# Mutating a nanobody against a bacterial PH domain-containing protein

The starting design is a 115-residue nanobody (VHH), modelled with its three CDRs and a little framework against a bacterial PH domain-containing protein.

Target: MALRDKMRESAQPFLSPGETITQVIGAQTASQYVAAFAGVFVFLGLNRYRILAVTSHRILVLDAGPASMKKARSVVTELPRATRLGPGTGVWHVLPVANEKLRIHRRFFKDIEAADAVLAGR

Starting nanobody: QVQLQESGGGLVQAGGSLRLSCAVSGITISDADLYWYRQAPGKQRELVAIIVLRDFRGYADSAKGRFTISRDNTKNTVYLQMDNLKPEDTAVYYCNAEEGNDKYWGQGTQVTVSS

Structure prediction before any mutation:
Amino acid sequence: MALRDKMRESAQPFLSPGETITQVIGAQTASQYVAAFAGVFVFLGLNRYRILAVTSHRILVLDAGPASMKKARSVVTELPRATRLGPGTGVWHVLPVANEKLRIHRRFFKDIEAADAVLAGR
Amino acid sequence: QVQLQESGGGLVQAGGSLRLSCAVSGITISDADLYWYRQAPGKQRELVAIIVLRDFRGYADSAKGRFTISRDNTKNTVYLQMDNLKPEDTAVYYCNAEEGNDKYWGQGTQVTVSS
């Protein structure tokens, strides 16, 4: 099962009846440089992975724990569906959410572009 | 308009010290990710020191124990204290700040360490 499929499946329990996911987007809260400068164990102590589940009427921000973005564990917050997520450039894109920075790797830039495309023309 | 202005470079003998400053205007550095890079002649630019996650500080192996990155949020200024300098530390040093998705670079300051 591909990463996005695992993320999508794990997010299902947090949806309202009839709500469907159109994109899943992985993010991390720790800087990518923490592991390089201080080692992987320090990174695991500082990091939380997040899953953004884009649905028909909102964007759920779900916690996935320190080590993997495969499984949503709880709801952190939600964002209005009209929230623009990108555009993403370079390798890492930053999305500020509440009091934290969600760092989104370019592997998910197509997903944020697809989510934002529904907002175009509005 | 965002500007990063490095200062404090110069010529110093091996074993000496320099303190680099990076005065920042146009953004507030308190929540920015902050970096010092250097580029020696004929080499690629390399990352030397970081402040990320507000207060996490890290150093390249070549800088550990000799260099200290710091900031003064009230002066909106980033510093690099360089002690026990070696000829291999000779480079142009660049300050870099990341605020959200925006990346800002200074013009660089030359550090030359004579043997």

Numbering runs sequentially along each chain, without an antibody numbering scheme. Binder Tyr35, Leu47, Ile50 and Phe56 cover a mostly hydrophobic helical surface made of target Tyr33, Val34, Phe37, Ala38, Val42 and Leu46. Binder Val52 and Leu53 meet the adjoining loop at target Ser31 and Ala30. On the target's strands, binder Asp33 forms salt bridges with Lys101 and Arg103, while binder Asn101 hydrogen-bonds to His93 and the Val94 backbone.

All structures and outcomes here come from structure prediction, with nothing measured in an assay. Each trial is compared with the parent, meaning the best design up to that point.

## Trial 1: Y59I

Y59I leaves predicted binding essentially unchanged, so the parent stays. This CDR2 tyrosine only grazes target Phe37, and isoleucine does the same, which suggests that the ring and hydroxyl add little.

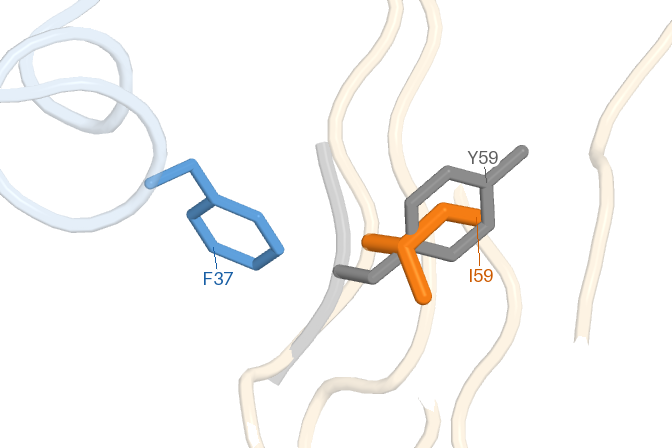
Y59I beside target Phe37, with the old side chain gray, the new one orange and target residues blue. The close-ups each come from a single predicted structure, whose polar contacts are dashed; only those that persist from model to model count as bonds in the text.

## Trial 2: A32V, Y35S, G58A

Together, A32V, Y35S and G58A give a large predicted loss. In the parent, CDR1 Tyr35 packs against target Tyr33, while binder Ala32 and Gly58 brush target Lys101 and Phe37, respectively. The variant has no reliable pose. Lost aromatic packing or crowding at position 58 could be responsible, but the effects cannot be separated.

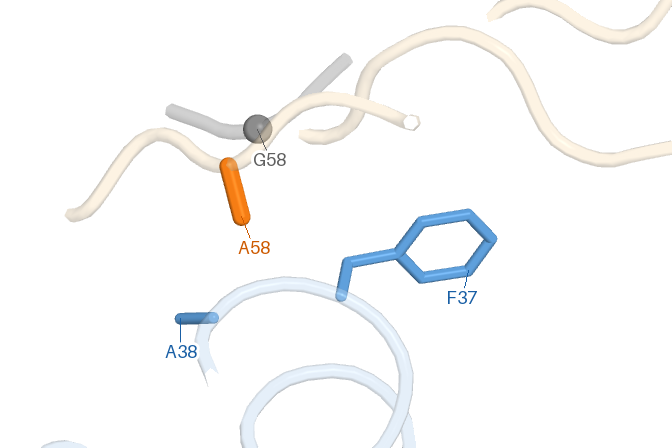
G58A with target Phe37 and Ala38.

## Trial 3: E99D

E99D makes no appreciable difference to predicted binding and is not kept. Neither acid holds a lasting target contact from this CDR3 position, so shortening the side chain probably costs the interface nothing.

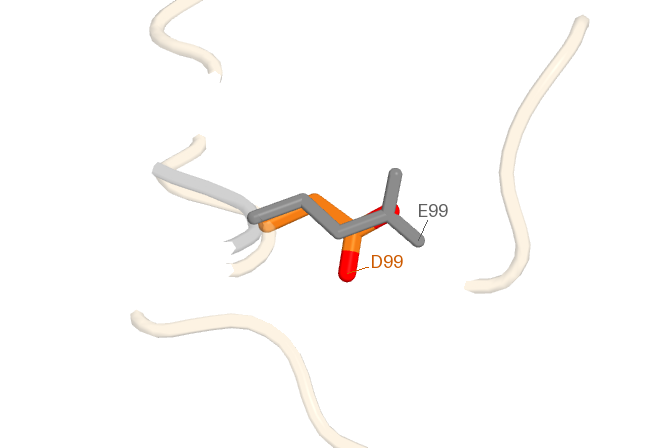
E99D, with no target residue close enough to draw.

## Trial 4: I50S

I50S is predicted to impair binding severely. Ile50 in CDR2 rests against target Phe37, and with serine the complex cannot be modelled with confidence. A small polar side chain likely leaves that ring without its hydrophobic partner.

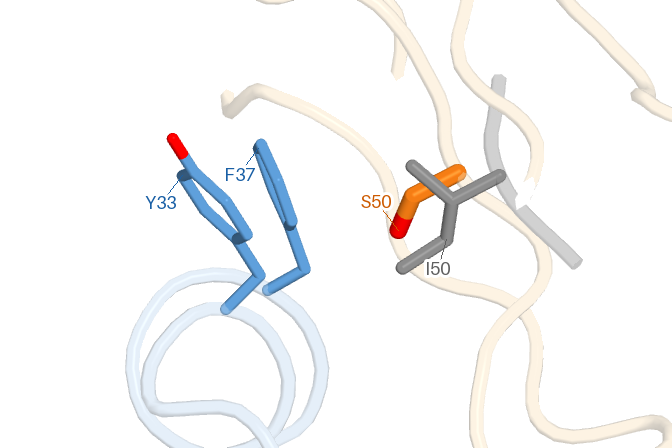
I50S with target Tyr33 and Phe37.

## Trial 5: G58R

A large predicted loss follows from G58R. The CDR2 glycine lies just within reach of target Phe37, and the arginine variant yields no dependable pose. A long, charged side chain may find neither room nor a partner beside this nonpolar surface.

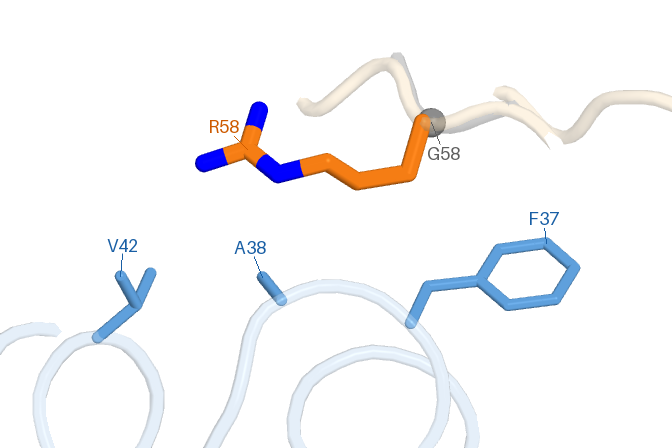
G58R with target Phe37, Ala38 and Val42.

## Trial 6: I50M, Y59V, G100I

The combination of I50M, Y59V and G100I is predicted to impair binding badly. Binder Ile50 packs on target Phe37, Tyr59 skims the same ring, and Gly100 in CDR3 lightly touches target Val94. All three replacements are nonpolar, yet no convincing pose remains. Shape or backbone freedom may be the problem, though no single mutation can be blamed.

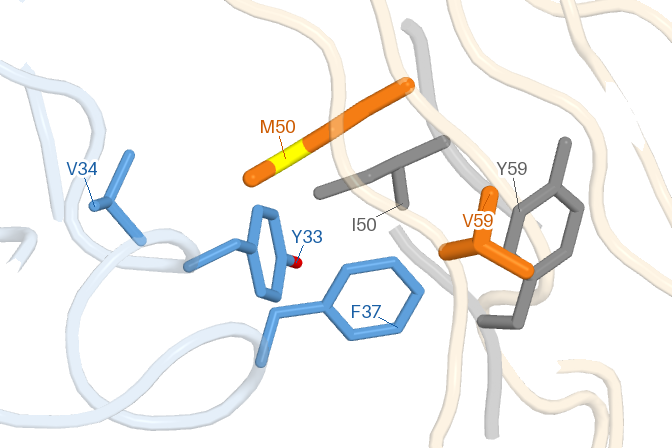
I50M and Y59V with target Tyr33, Val34 and Phe37.

## Trial 7: D31E, I50F, V52P

D31E, I50F and V52P produce a predicted loss. The parent has a backbone hydrogen bond from binder Asp31 to target Lys101, with binder Ile50 against target Phe37 and binder Val52 against target Ser31. The variant's pose is uncertain. Phenylalanine adds bulk and proline restricts the CDR2 backbone, so either could disturb the fit.

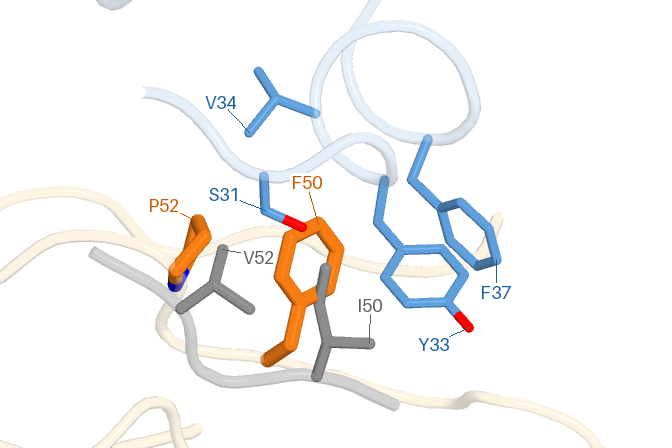
I50F and V52P with target Ser31, Tyr33, Val34 and Phe37.

## Trial 8: A32K, R54K, Y59I

A32K, R54K and Y59I are jointly predicted to improve binding, and this variant becomes the parent. In CDR1, Lys32 gives up alanine's faint contact with target Lys101. In CDR2, position 54 has no persistent contact before or after, and Ile59 still just grazes target Phe37.

The contacts do not explain the gain. Y59I alone was neutral, which points to one or both lysines, or to the combination.

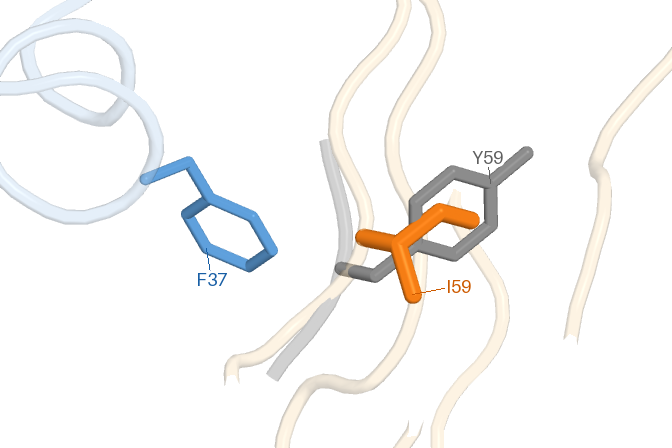
Y59I with target Phe37.

## Trial 9: F56L

F56L brings a large predicted loss. Phe56 in CDR2 spans target Val34, Ala38, Val42 and Leu46, whereas the leucine variant has no trustworthy pose. Leucine is also hydrophobic, so that property alone does not seem sufficient for this patch.

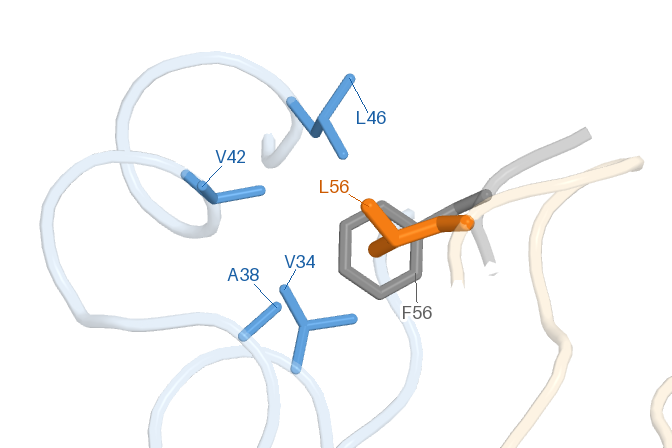
F56L with target Val34, Ala38, Val42 and Leu46.

## Trial 10: I50H

I50H is predicted to impair binding sharply. In this parent, binder Ile50 packs against both target Tyr33 and Phe37, and with histidine the placement becomes unreliable. Taken with the serine result, this suggests that the two rings favor an aliphatic partner over a polar one, small or large.

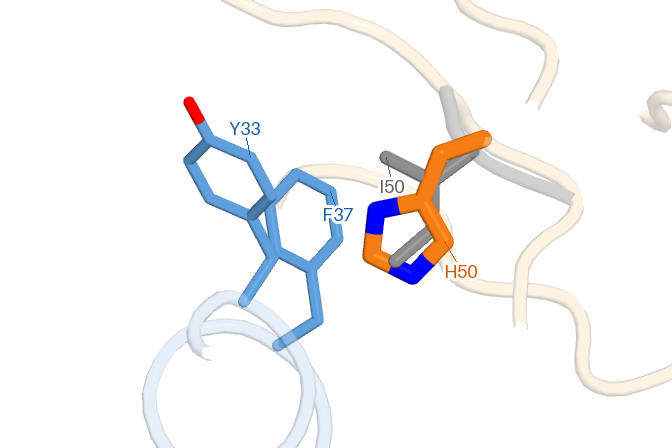
I50H with target Tyr33 and Phe37, the variant laid onto the earlier design's pose.

## Trial 11: L53N

L53N delivers a large predicted gain and is carried forward. Leucine at this CDR2 position packs on target Ala30 and Leu46. Asparagine keeps the Ala30 contact and adds hydrogen bonds to the backbone of target Thr29 and Ser31.

Loops often expose backbone groups that a helix would pair internally. Asparagine's short amide can both donate and accept hydrogen bonds, so it plausibly satisfies groups that leucine could only cover.

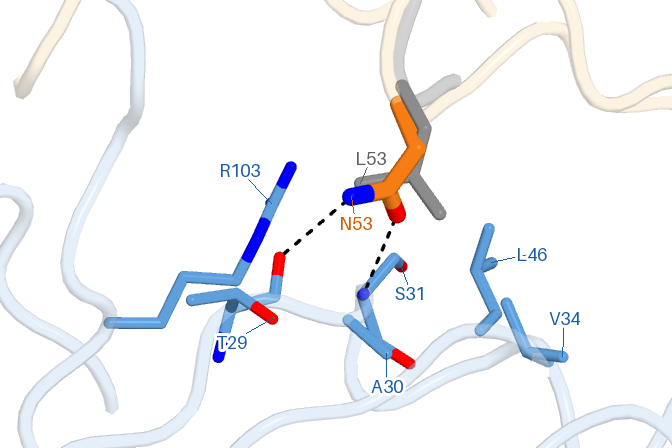
L53N with target Thr29, Ala30, Ser31, Val34, Leu46 and Arg103.

## Trial 12: F56W

F56W is predicted to impair binding. Tryptophan retains phenylalanine's contacts with target Val34, Ala38, Val42 and Leu46, and also reaches Phe37. The contacts alone do not account for the loss, although the larger ring system may fit the helical surface less comfortably.

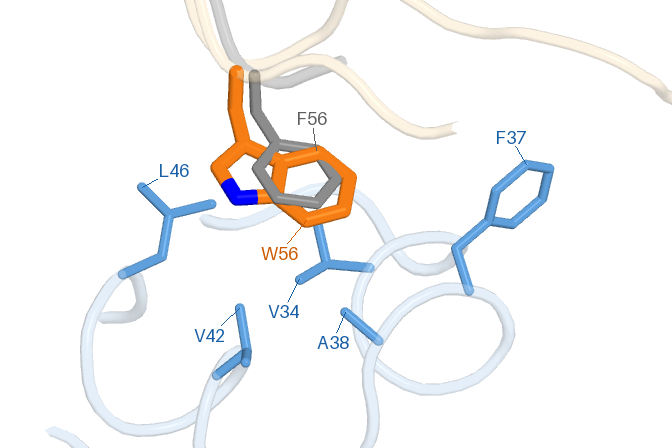
F56W with target Val34, Phe37, Ala38, Val42 and Leu46.

## Trial 13: N53H

With N53H, the predicted loss is large. Histidine still hydrogen-bonds to the target Thr29 backbone and packs on Ala30, and it adds packing on Thr29. However, the backbone bond to target Ser31 gives way to one with Leu46. The advantage of asparagine therefore seems to lie in its size and its particular pair of bonds, beyond simply being polar.

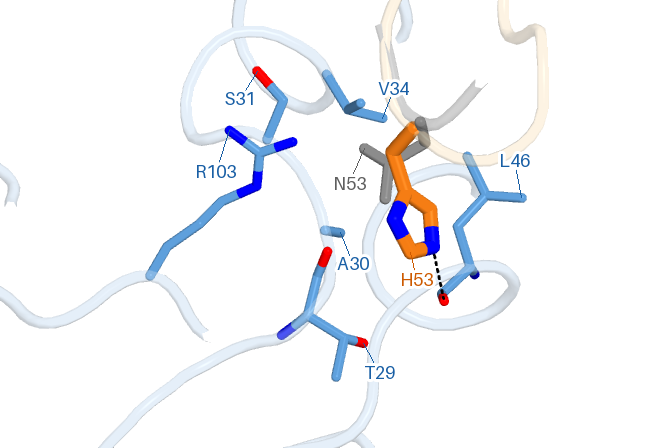
N53H with target Thr29, Ala30, Ser31, Val34, Leu46 and Arg103.

## Trial 14: N101T

N101T results in a predicted loss. Asn101 in CDR3 hydrogen-bonds to target His93 and the Val94 backbone, and also packs on Val94. Threonine merely packs on His93, probably because its hydroxyl cannot match the amide's reach and geometry. Farther away, binder Ala60 loses its packing on target Phe37.

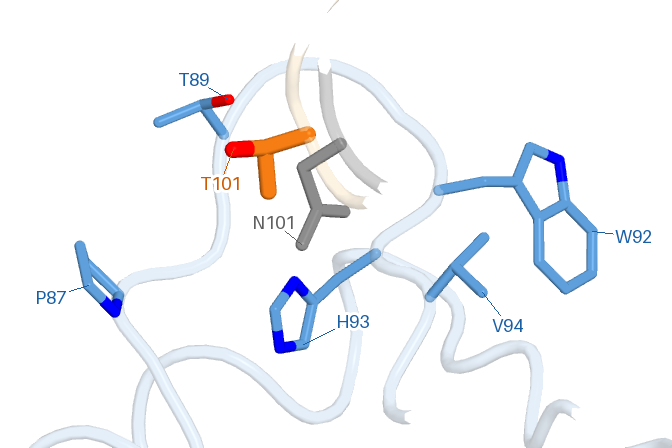
N101T with target Pro87, Thr89, Trp92, His93 and Val94.

## Trial 15: D33L

D33L is predicted to impair binding drastically. The CDR1 aspartate pairs with both target Lys101 and Arg103, and no credible pose emerges with leucine. Although roughly similar in shape, leucine is uncharged and likely leaves those two positive groups without a counterion.

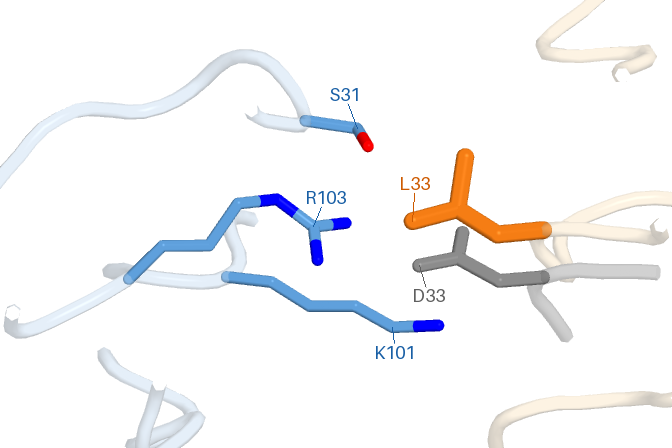
D33L with target Ser31, Lys101 and Arg103.

## Trial 16: Y35R, I50K, N101D

Combining Y35R, I50K and N101D gives a large predicted loss. Binder Tyr35 and Ile50, which pack on target Tyr33 and Phe37 respectively, both become positively charged. Binder Asn101, bonded to target His93 and Val94, loses its side-chain hydrogen-bond donor. The variant cannot be placed confidently, and any of the three mutations could contribute.

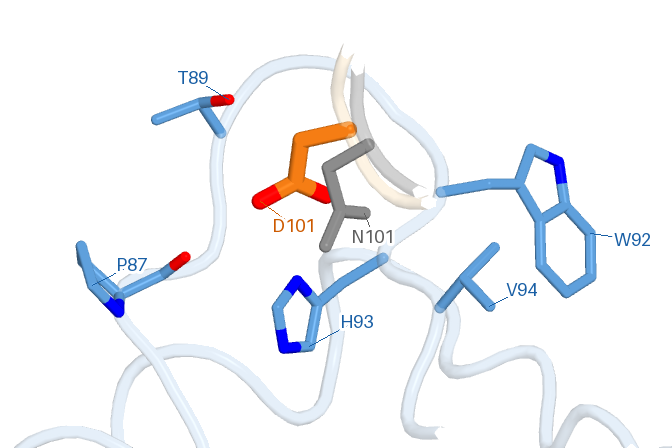
N101D with target Pro87, Thr89, Trp92, His93 and Val94, the variant laid onto the earlier design's pose.

## Trial 17: I50M, G58F, N101F

I50M, G58F and N101F are together predicted to impair binding heavily. Binder Met50 keeps target Phe37 and adds Val34, while binder Phe58 packs on target Phe37 and Ala38, where glycine only brushed Phe37. Binder Phe101 trades the hydrogen bonds at target His93 and Val94 for packing on Thr89 and Gly90.

Elsewhere, binder Asp33 loses its salt bridge to target Lys101, binder Leu47 leaves target Tyr33, and binder Phe56 leaves target Val34. The added bulk appears to shift the nanobody at the expense of established contacts.

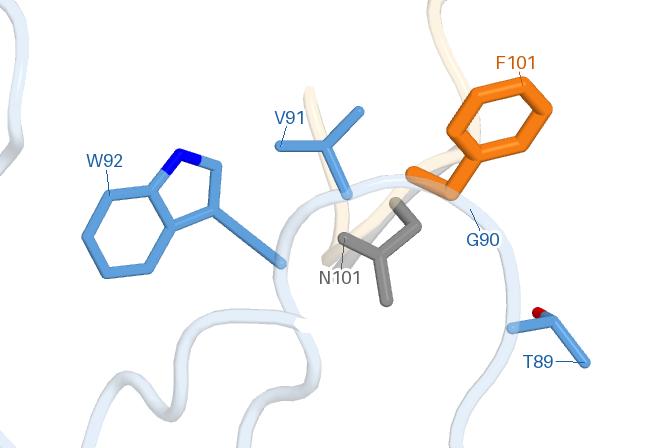
N101F with target Thr89, Gly90, Val91 and Trp92, the old binder laid onto the new pose.

## Trial 18: F56I

F56I is predicted to improve binding and is kept. Isoleucine preserves the packing on target Val34, Val42 and Leu46 but lets go of Ala38. Binder Ile50 picks up target Tyr33, and binder Ile59 forms a backbone-to-backbone hydrogen bond with target Phe37, while binder Lys64 loses its bond to the Phe37 backbone.

Smaller size cannot be the whole explanation, since leucine fared poorly, albeit in an earlier parent. Isoleucine's branching next to the backbone may let CDR2 settle better against the helix.

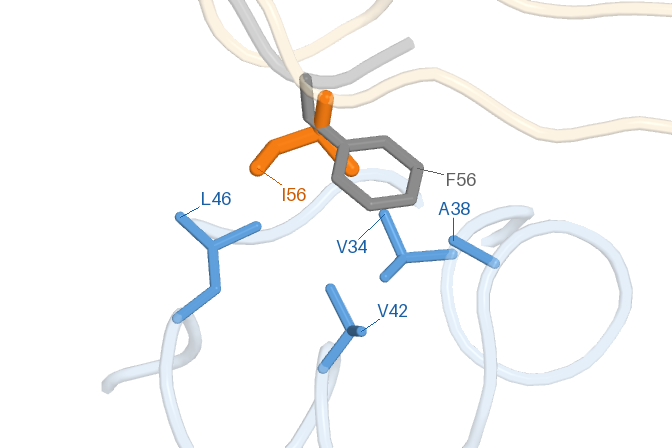
F56I with target Val34, Ala38, Val42 and Leu46.

## The resulting design

The best design carries A32K, L53N, R54K, F56I and Y59I. It has a confidently modelled interface and a large predicted gain over the start.

Final nanobody: QVQLQESGGGLVQAGGSLRLSCAVSGITISDKDLYWYRQAPGKQRELVAIIVNKDIRGIADSAKGRFTISRDNTKNTVYLQMDNLKPEDTAVYYCNAEEGNDKYWGQGTQVTVSS

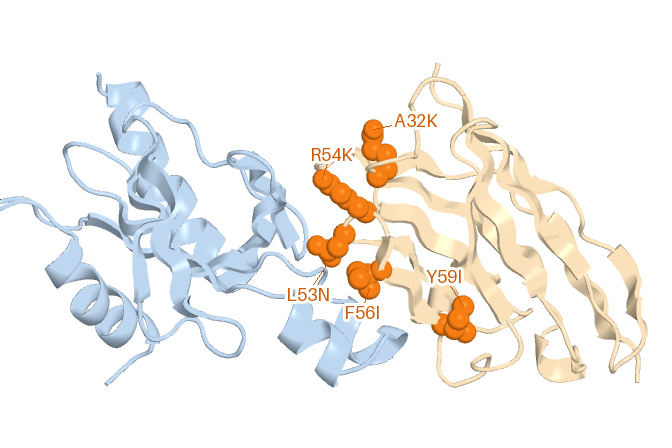
The whole final complex, with the target pale blue, the binder pale orange and side chains that differ from the start as orange spheres.

## What this target wants from a binder

On the helical surface, the predictions favor closely fitted hydrophobic side chains. Binder Ile50 serves target Tyr33 and Phe37, supported by binder Tyr35, Leu47 and Ala60. Every variant that replaces Ile50 ranks lower, though only serine and histidine are tested alone. At binder position 56, facing target Val34, Val42 and Leu46, isoleucine is preferred to phenylalanine, and phenylalanine to leucine or tryptophan.

Around that patch, the predictions favor specific polar partners: binder Asp33 for target Lys101 and Arg103, binder Asn53 for the backbone of target Thr29 and Ser31, and binder Asn101 for target His93 and Val94. Binder positions 59 and 99 tolerate the single changes tried.

The predictions argue against polar residues at binder position 50, a large charged side chain in place of Gly58, and losing the charge at 33 or the amides at 53 and 101. They also caution against adding bulk simply to touch more of the target.